# Editing an antibody against a CoA-binding protein

The starting design is an antibody Fv, a paired heavy-chain and light-chain variable domain, set against a CoA-binding protein from the FCB group. All structures and outcomes here are computed, and none has been checked by measurement.

Target: MNLSKYQNESVIRRLLNESKTIAVYGASNKIWRTSHNICKFLLEVGYEMIPVNPKYDEVLGVKCYPTLSDIETQIDIVDVFRHPSEVIPIAEEAVQIGAKSIWFQESVINEAAAEIASSCGLDVIMDRCILKEYNFLIN

Starting design: VH: EVQLQESGPGLVKPGGSLSLSCAASGFTFSKHDMSWVRQTPERGLEWVAYIGDGGGPTYAPSTVKGRFTVSRDNAKNTLYLQMNSLTSEDTAVYYCAAIPEGSRLRLDYWGQGTLVTVSS VL: DIQMTQSPASLSASVGDRVTITCRASENIKKHLAWYQQKPGKSPKLLVYNADNLKEGVPSRFSGSGSGTDFSLTISSLQPEDFATYYCQHNRRFPLTFGSGTKLEIK

Numbering runs sequentially along each chain, with no antibody scheme applied.

The Fv sits across helix ends and neighboring loops. Heavy-chain D33 and D53 form salt bridges with target K100, while heavy-chain P57 rests on target K100, G121 and L122. In CDR-H3, heavy-chain G102 and R104 hydrogen-bond to the target backbone at Q74 and around S69. Light-chain K30 and R92 pair with target D70, and light-chain R93 and F94 lie against target Q96.

Each variant is built from, and compared with, the best design so far: the incumbent.

## Heavy-chain G to W at position 56 and Y to L at position 59

Summary for this pair: a large predicted setback. The starting design remains the incumbent.

Both sit in CDR-H2. G56 grazes target K100 and G121, while Y59 packs against target V95 and hydrogen-bonds to its backbone. The variant cannot be placed reliably, so its contacts are unknown. Tryptophan may be too bulky where glycine fits, but the leucine could also be responsible.

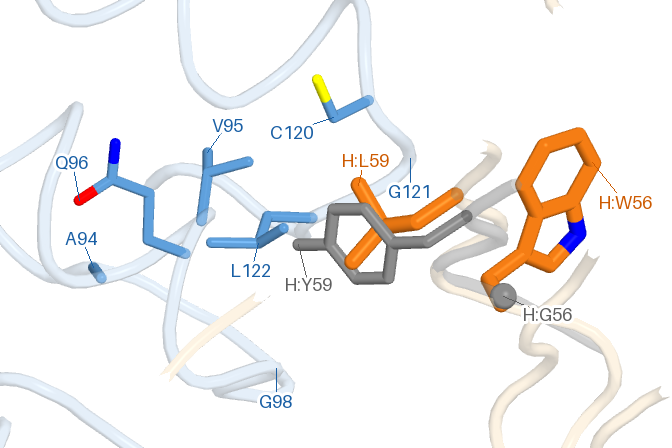
Heavy-chain Y59L and G56W near target V95, G98 and G121, with old side chains gray, new ones orange and target residues blue. In every panel, a dashed line is a polar contact in that particular model; the text goes by what most predictions agree on, which may be fewer bonds.

## Light-chain R to F at position 92 and F to W at position 94

Once these CDR-L3 edits are introduced, the Fv becomes a tighter binder in the model, and both carry forward.

F92 keeps the arginine's packing against target S69 but gives up its salt bridge to D70. W94 preserves the backbone hydrogen bond and packing with target Q96, then adds a hydrogen bond to the V95 backbone and contact with G98. Tryptophan's larger ring and NH donor plausibly suit this helix end, though the edits share the credit.

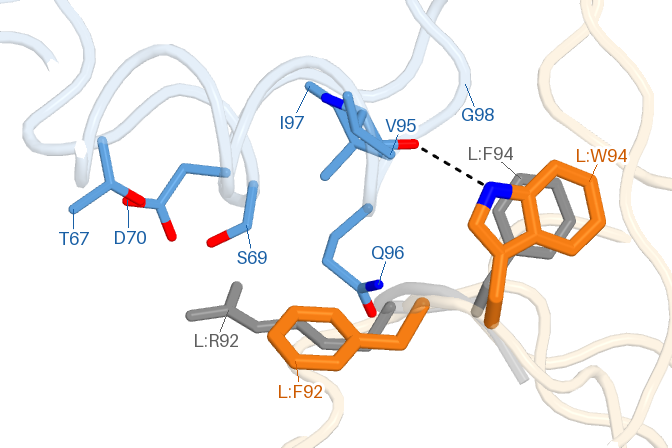
Light-chain F94W and R92F beside target S69, D70, V95, Q96 and G98.

## Heavy-chain S to T at position 103 and light-chain H to Y at position 32

This pair is likely a major setback for predicted binding, and the incumbent stands.

Heavy-chain position 103, in CDR-H3, only brushes target Q74 with either residue. In CDR-L1, Y32 keeps the histidine's hydrogen bond to the target S69 backbone and its packing on E72, and adds a bond to the I71 backbone. These contacts do not explain the drop.

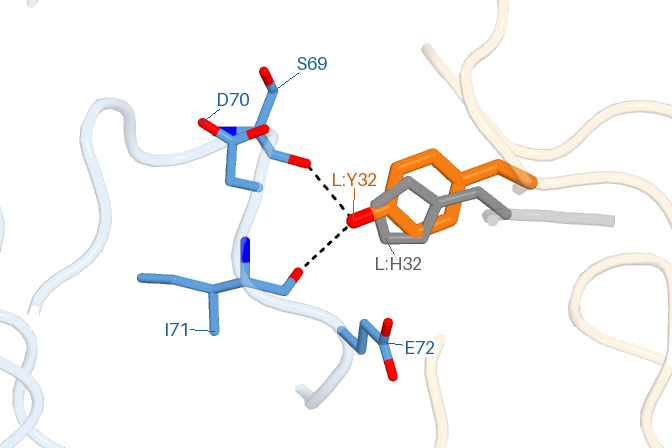
Light-chain H32Y beside target S69, I71 and E72.

## Heavy-chain Y to Q at position 59 and S to A at position 103

Think of this pair as an upgrade to predicted binding. Both edits join the incumbent.

Y59 packs against target V95 and C120 and hydrogen-bonds to the V95 backbone, whereas Q59 only skims those residues. A103, like the serine, hardly meets target Q74. The contacts leave the gain unexplained, but the tyrosine's hydrogen bond appears dispensable.

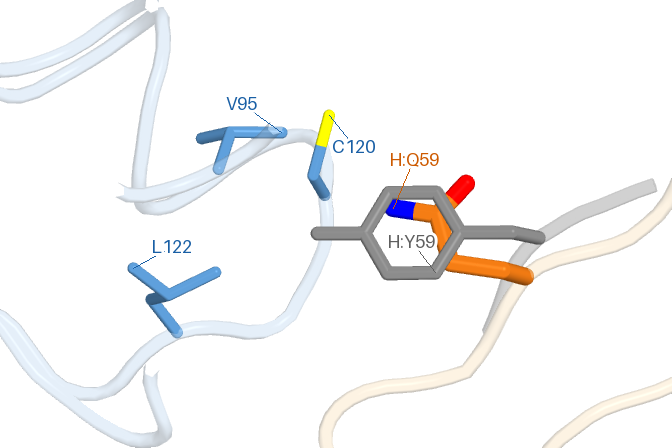
Heavy-chain Y59Q near target V95, C120 and L122.

## Heavy-chain A to S at position 103 and light-chain W to L at position 94

This pair — computed call: worse. Neither edit is kept.

The restored serine stays on the fringe of target Q74. L94 holds on to target Q96 but loses tryptophan's bond to the V95 backbone and its contact with G98. Heavy-chain Y50 picks up G98, while heavy-chain E101 loses a salt bridge to target K20. Leucine's smaller side chain, with no donor, may account for part of the decline.

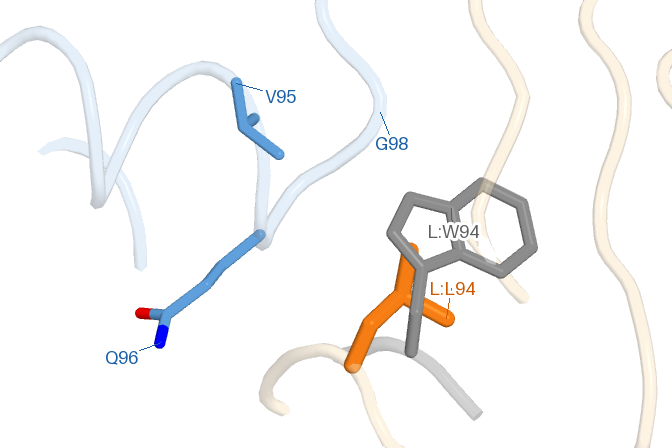
Light-chain W94L against target V95, Q96 and G98.

## Heavy-chain D to Y at position 53 and L to I at position 105

If the binder undergoes these edits, its complex with the target is predicted to form less readily. The incumbent is unchanged.

In CDR-H2, Y53 trades the salt bridge with target K100 for packing on K100 and Q74 and a hydrogen bond to D76. In CDR-H3, I105 loses leucine's faint contact with target I97. Light-chain W94 also loses its backbone bond to target Q96 and its contact with G98, so the cost may be spread across the interface.

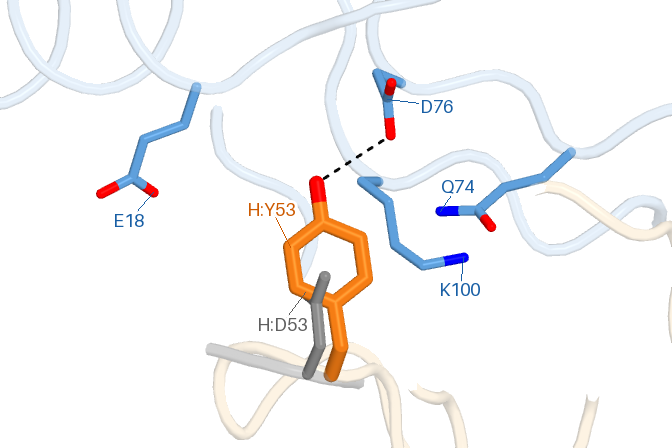
Heavy-chain D53Y among target Q74, D76 and K100.

## Light-chain I to V at position 29 and K to R at position 30

Summary for these CDR-L1 edits: a predicted improvement. This variant becomes the incumbent.

Position 29 has no lasting target contact before or after, and R30 inherits lysine's salt bridge to target D70. Arginine's broad guanidinium group may engage the carboxylate better, or valine may help the loop settle. The contacts cannot distinguish these ideas.

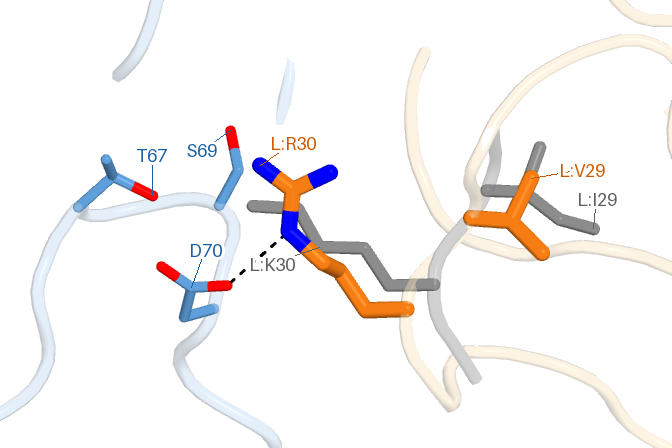
Light-chain K30R and I29V near target S69 and D70.

## Heavy-chain D to Y at position 53 and light-chain R to V at position 30

Once this pair is introduced, the Fv is predicted to be neither a tighter nor a weaker binder, so the incumbent stays.

Y53 again swaps its salt bridge for packing on target Q74 and K100 and a bond to D76, and heavy-chain Y50 hydrogen-bonds to K100. V30 scarcely reaches target D70. Two salt bridges vanish at little net cost, perhaps offset by the new contacts. The earlier decline therefore cannot simply be blamed on Y53.

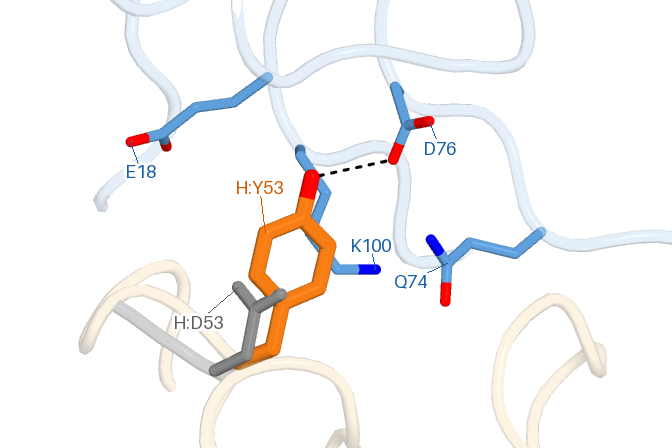
Heavy-chain D53Y with target Q74, D76 and K100 nearby.

## Heavy-chain P to L at position 57, and light-chain H to R at position 32, F to Y at position 92 and R to S at position 93

This set is likely a severe setback, according to the prediction, and is discarded.

In the incumbent, heavy-chain P57 rests on target K100, G121 and L122. Light-chain H32 and F92 meet target S69, and light-chain R93 lies against target Q96. No dependable pose emerges for the variant. Losing proline's rigidity could loosen CDR-H2, but with several anchors altered together, the cause stays open.

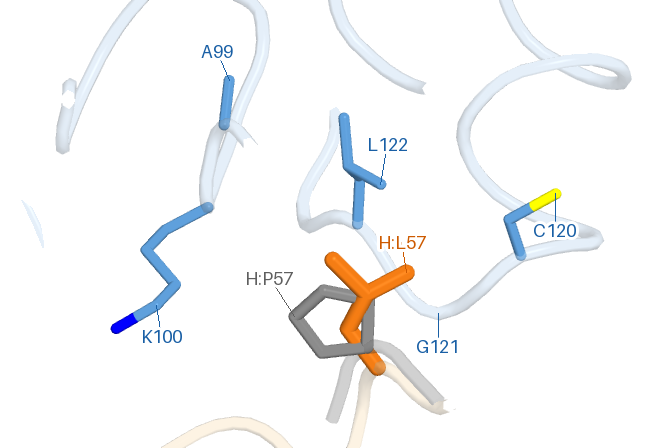
Heavy-chain P57L laid onto the earlier design's pose, near target K100, G121 and L122.

## Light-chain R to W at position 93 and W to V at position 94

Think of these CDR-L3 edits as a downgrade to modelled binding. They are not carried forward.

W93 packs against target Q96 as arginine does. V94 also keeps its hold on Q96 but loses the V95 backbone bond and the G98 contact, just as leucine does. This suggests that a tryptophan next door cannot substitute for one at position 94.

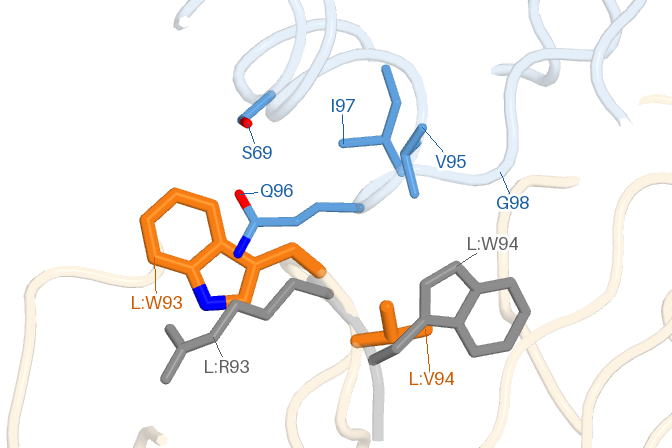
Light-chain W94V and R93W around target V95, Q96 and G98.

## Heavy-chain H to N at position 32, G to S at position 56 and P to G at position 100, and light-chain K to Q at position 55

This set — computed call: better. All four edits enter the incumbent.

S56 grazes target K100 as well as the G121 that glycine brushes. The other positions, in CDR-H1, CDR-H3 and CDR-L2 respectively, make no sustained target contact in either form. Changes in loop shape or overall charge might help, but the contacts offer little explanation.

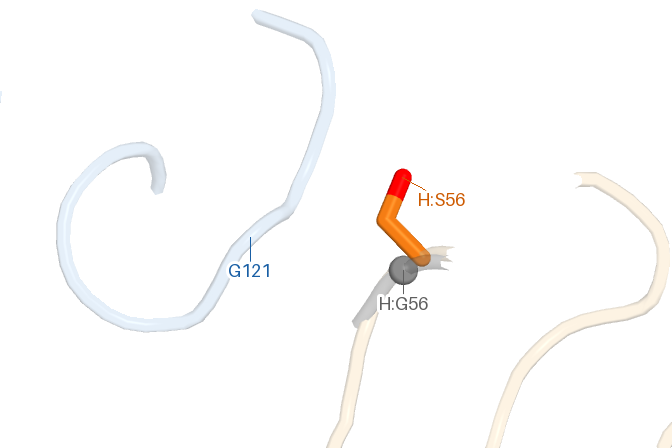
Heavy-chain G56S next to target G121.

## Heavy-chain S to G at position 56 and Q to Y at position 59, and light-chain R to K at position 30 and W to L at position 94

If the binder undergoes these edits, its complex is expected to form much less readily. The incumbent holds.

The first three restore starting residues. G56 still skims target K100 and G121, Y59 packs on target V95, and K30 keeps the salt bridge to target D70. L94 retains only its backbone bond to target Q96. Losing W94 again accompanies a decline, although the reversions may contribute.

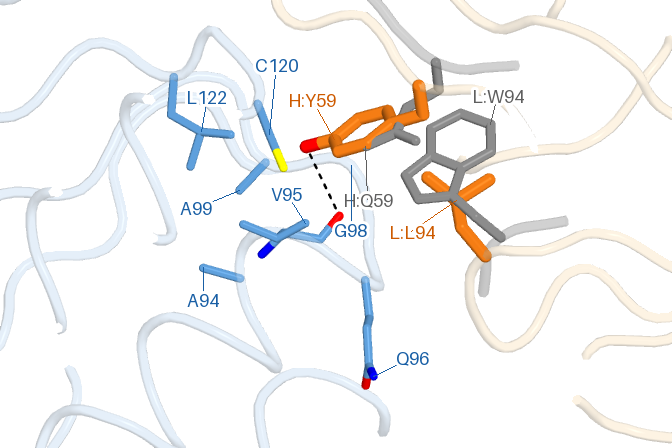
Light-chain W94L and heavy-chain Q59Y near target V95, Q96, G98 and C120.

## Heavy-chain G to I at position 102 and L to N at position 105

Summary for these CDR-H3 edits: a large predicted setback. Neither is adopted.

G102 pairs backbone to backbone with target Q74, and L105 lightly touches target I97. The variant yields no trustworthy placement. A branched isoleucine may block the close approach that glycine allows, though the polar asparagine could also disturb the loop.

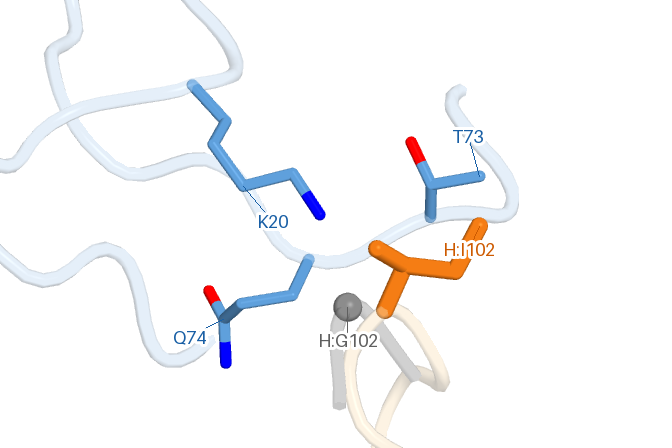
Heavy-chain G102I near target K20, T73 and Q74.

## Heavy-chain Y to I at position 50 and S to A at position 56, and light-chain N to A at position 50 and R to Y at position 93

Once these edits are introduced, the Fv becomes a far weaker binder in the model, and the incumbent remains.

Beforehand, heavy-chain Y50 in CDR-H2 skims target Q74, G98 and K100, and heavy-chain S56 brushes target K100 and G121. Light-chain N50 in CDR-L2 grazes target E72, while light-chain R93 packs on target Q96. The variant's pose is too uncertain to interpret. Lightly contacting residues may still support the loops, but no single edit can be blamed.

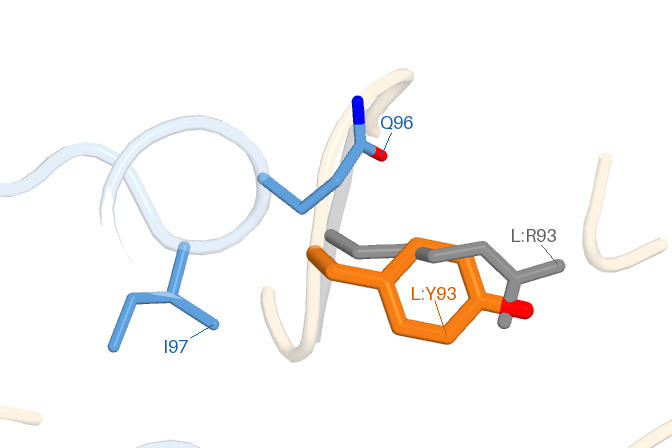
Light-chain R93Y laid onto the earlier design's pose, beside target Q96 and I97.

## What this target wants

The best design carries heavy-chain N32, S56, Q59, G100 and A103, with light-chain V29, R30, Q55, F92 and W94. It is predicted to bind far better than the start, with a confidently modelled interface.

Final design: VH: EVQLQESGPGLVKPGGSLSLSCAASGFTFSKNDMSWVRQTPERGLEWVAYIGDGGSPTQAPSTVKGRFTVSRDNAKNTLYLQMNSLTSEDTAVYYCAAIGEGARLRLDYWGQGTLVTVSS VL: DIQMTQSPASLSASVGDRVTITCRASENVRKHLAWYQQKPGKSPKLLVYNADNLQEGVPSRFSGSGSGTDFSLTISSLQPEDFATYYCQHNFRWPLTFGSGTKLEIK

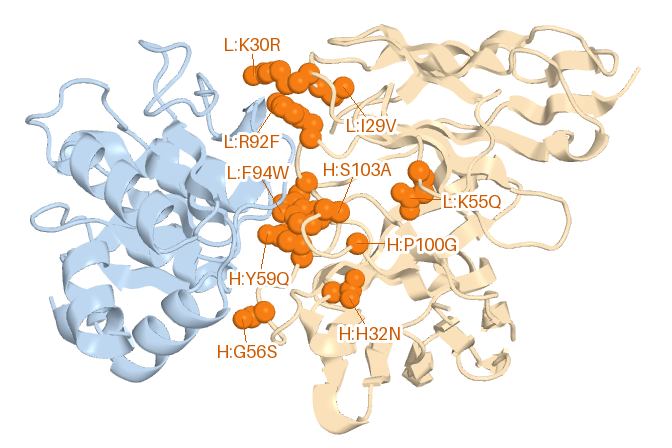
The final complex, with the target pale blue, the binder pale orange and side chains that differ from the start as orange spheres.

The predictions favor side chains that reach the target's exposed backbone. The clearest case is light-chain W94, whose large ring and donor suit target V95, Q96 and G98. Heavy-chain R104, never edited, and light-chain H32 both bond to the target backbone at S69 and I71, while heavy-chain G102 leaves room for backbone pairing with target Q74.

Around these, the favored design places acidic heavy-chain D33 and D53 against target K100, and basic light-chain R30 against target D70, though the latter two can be replaced together at little predicted cost. Packing comes from heavy-chain P57 on the target G121 loop, light-chain F92 on target S69 and light-chain R93 on target Q96.

The predictions disfavor variants with aliphatic residues at light-chain 94, or with larger residues at heavy-chain 102 or light-chain 32. Tryptophan at heavy-chain 56 and replacements of heavy-chain Y50, P57 or L105 or light-chain R93 also deserve caution. Each of these comes bundled with other edits, so its individual effect remains an inference.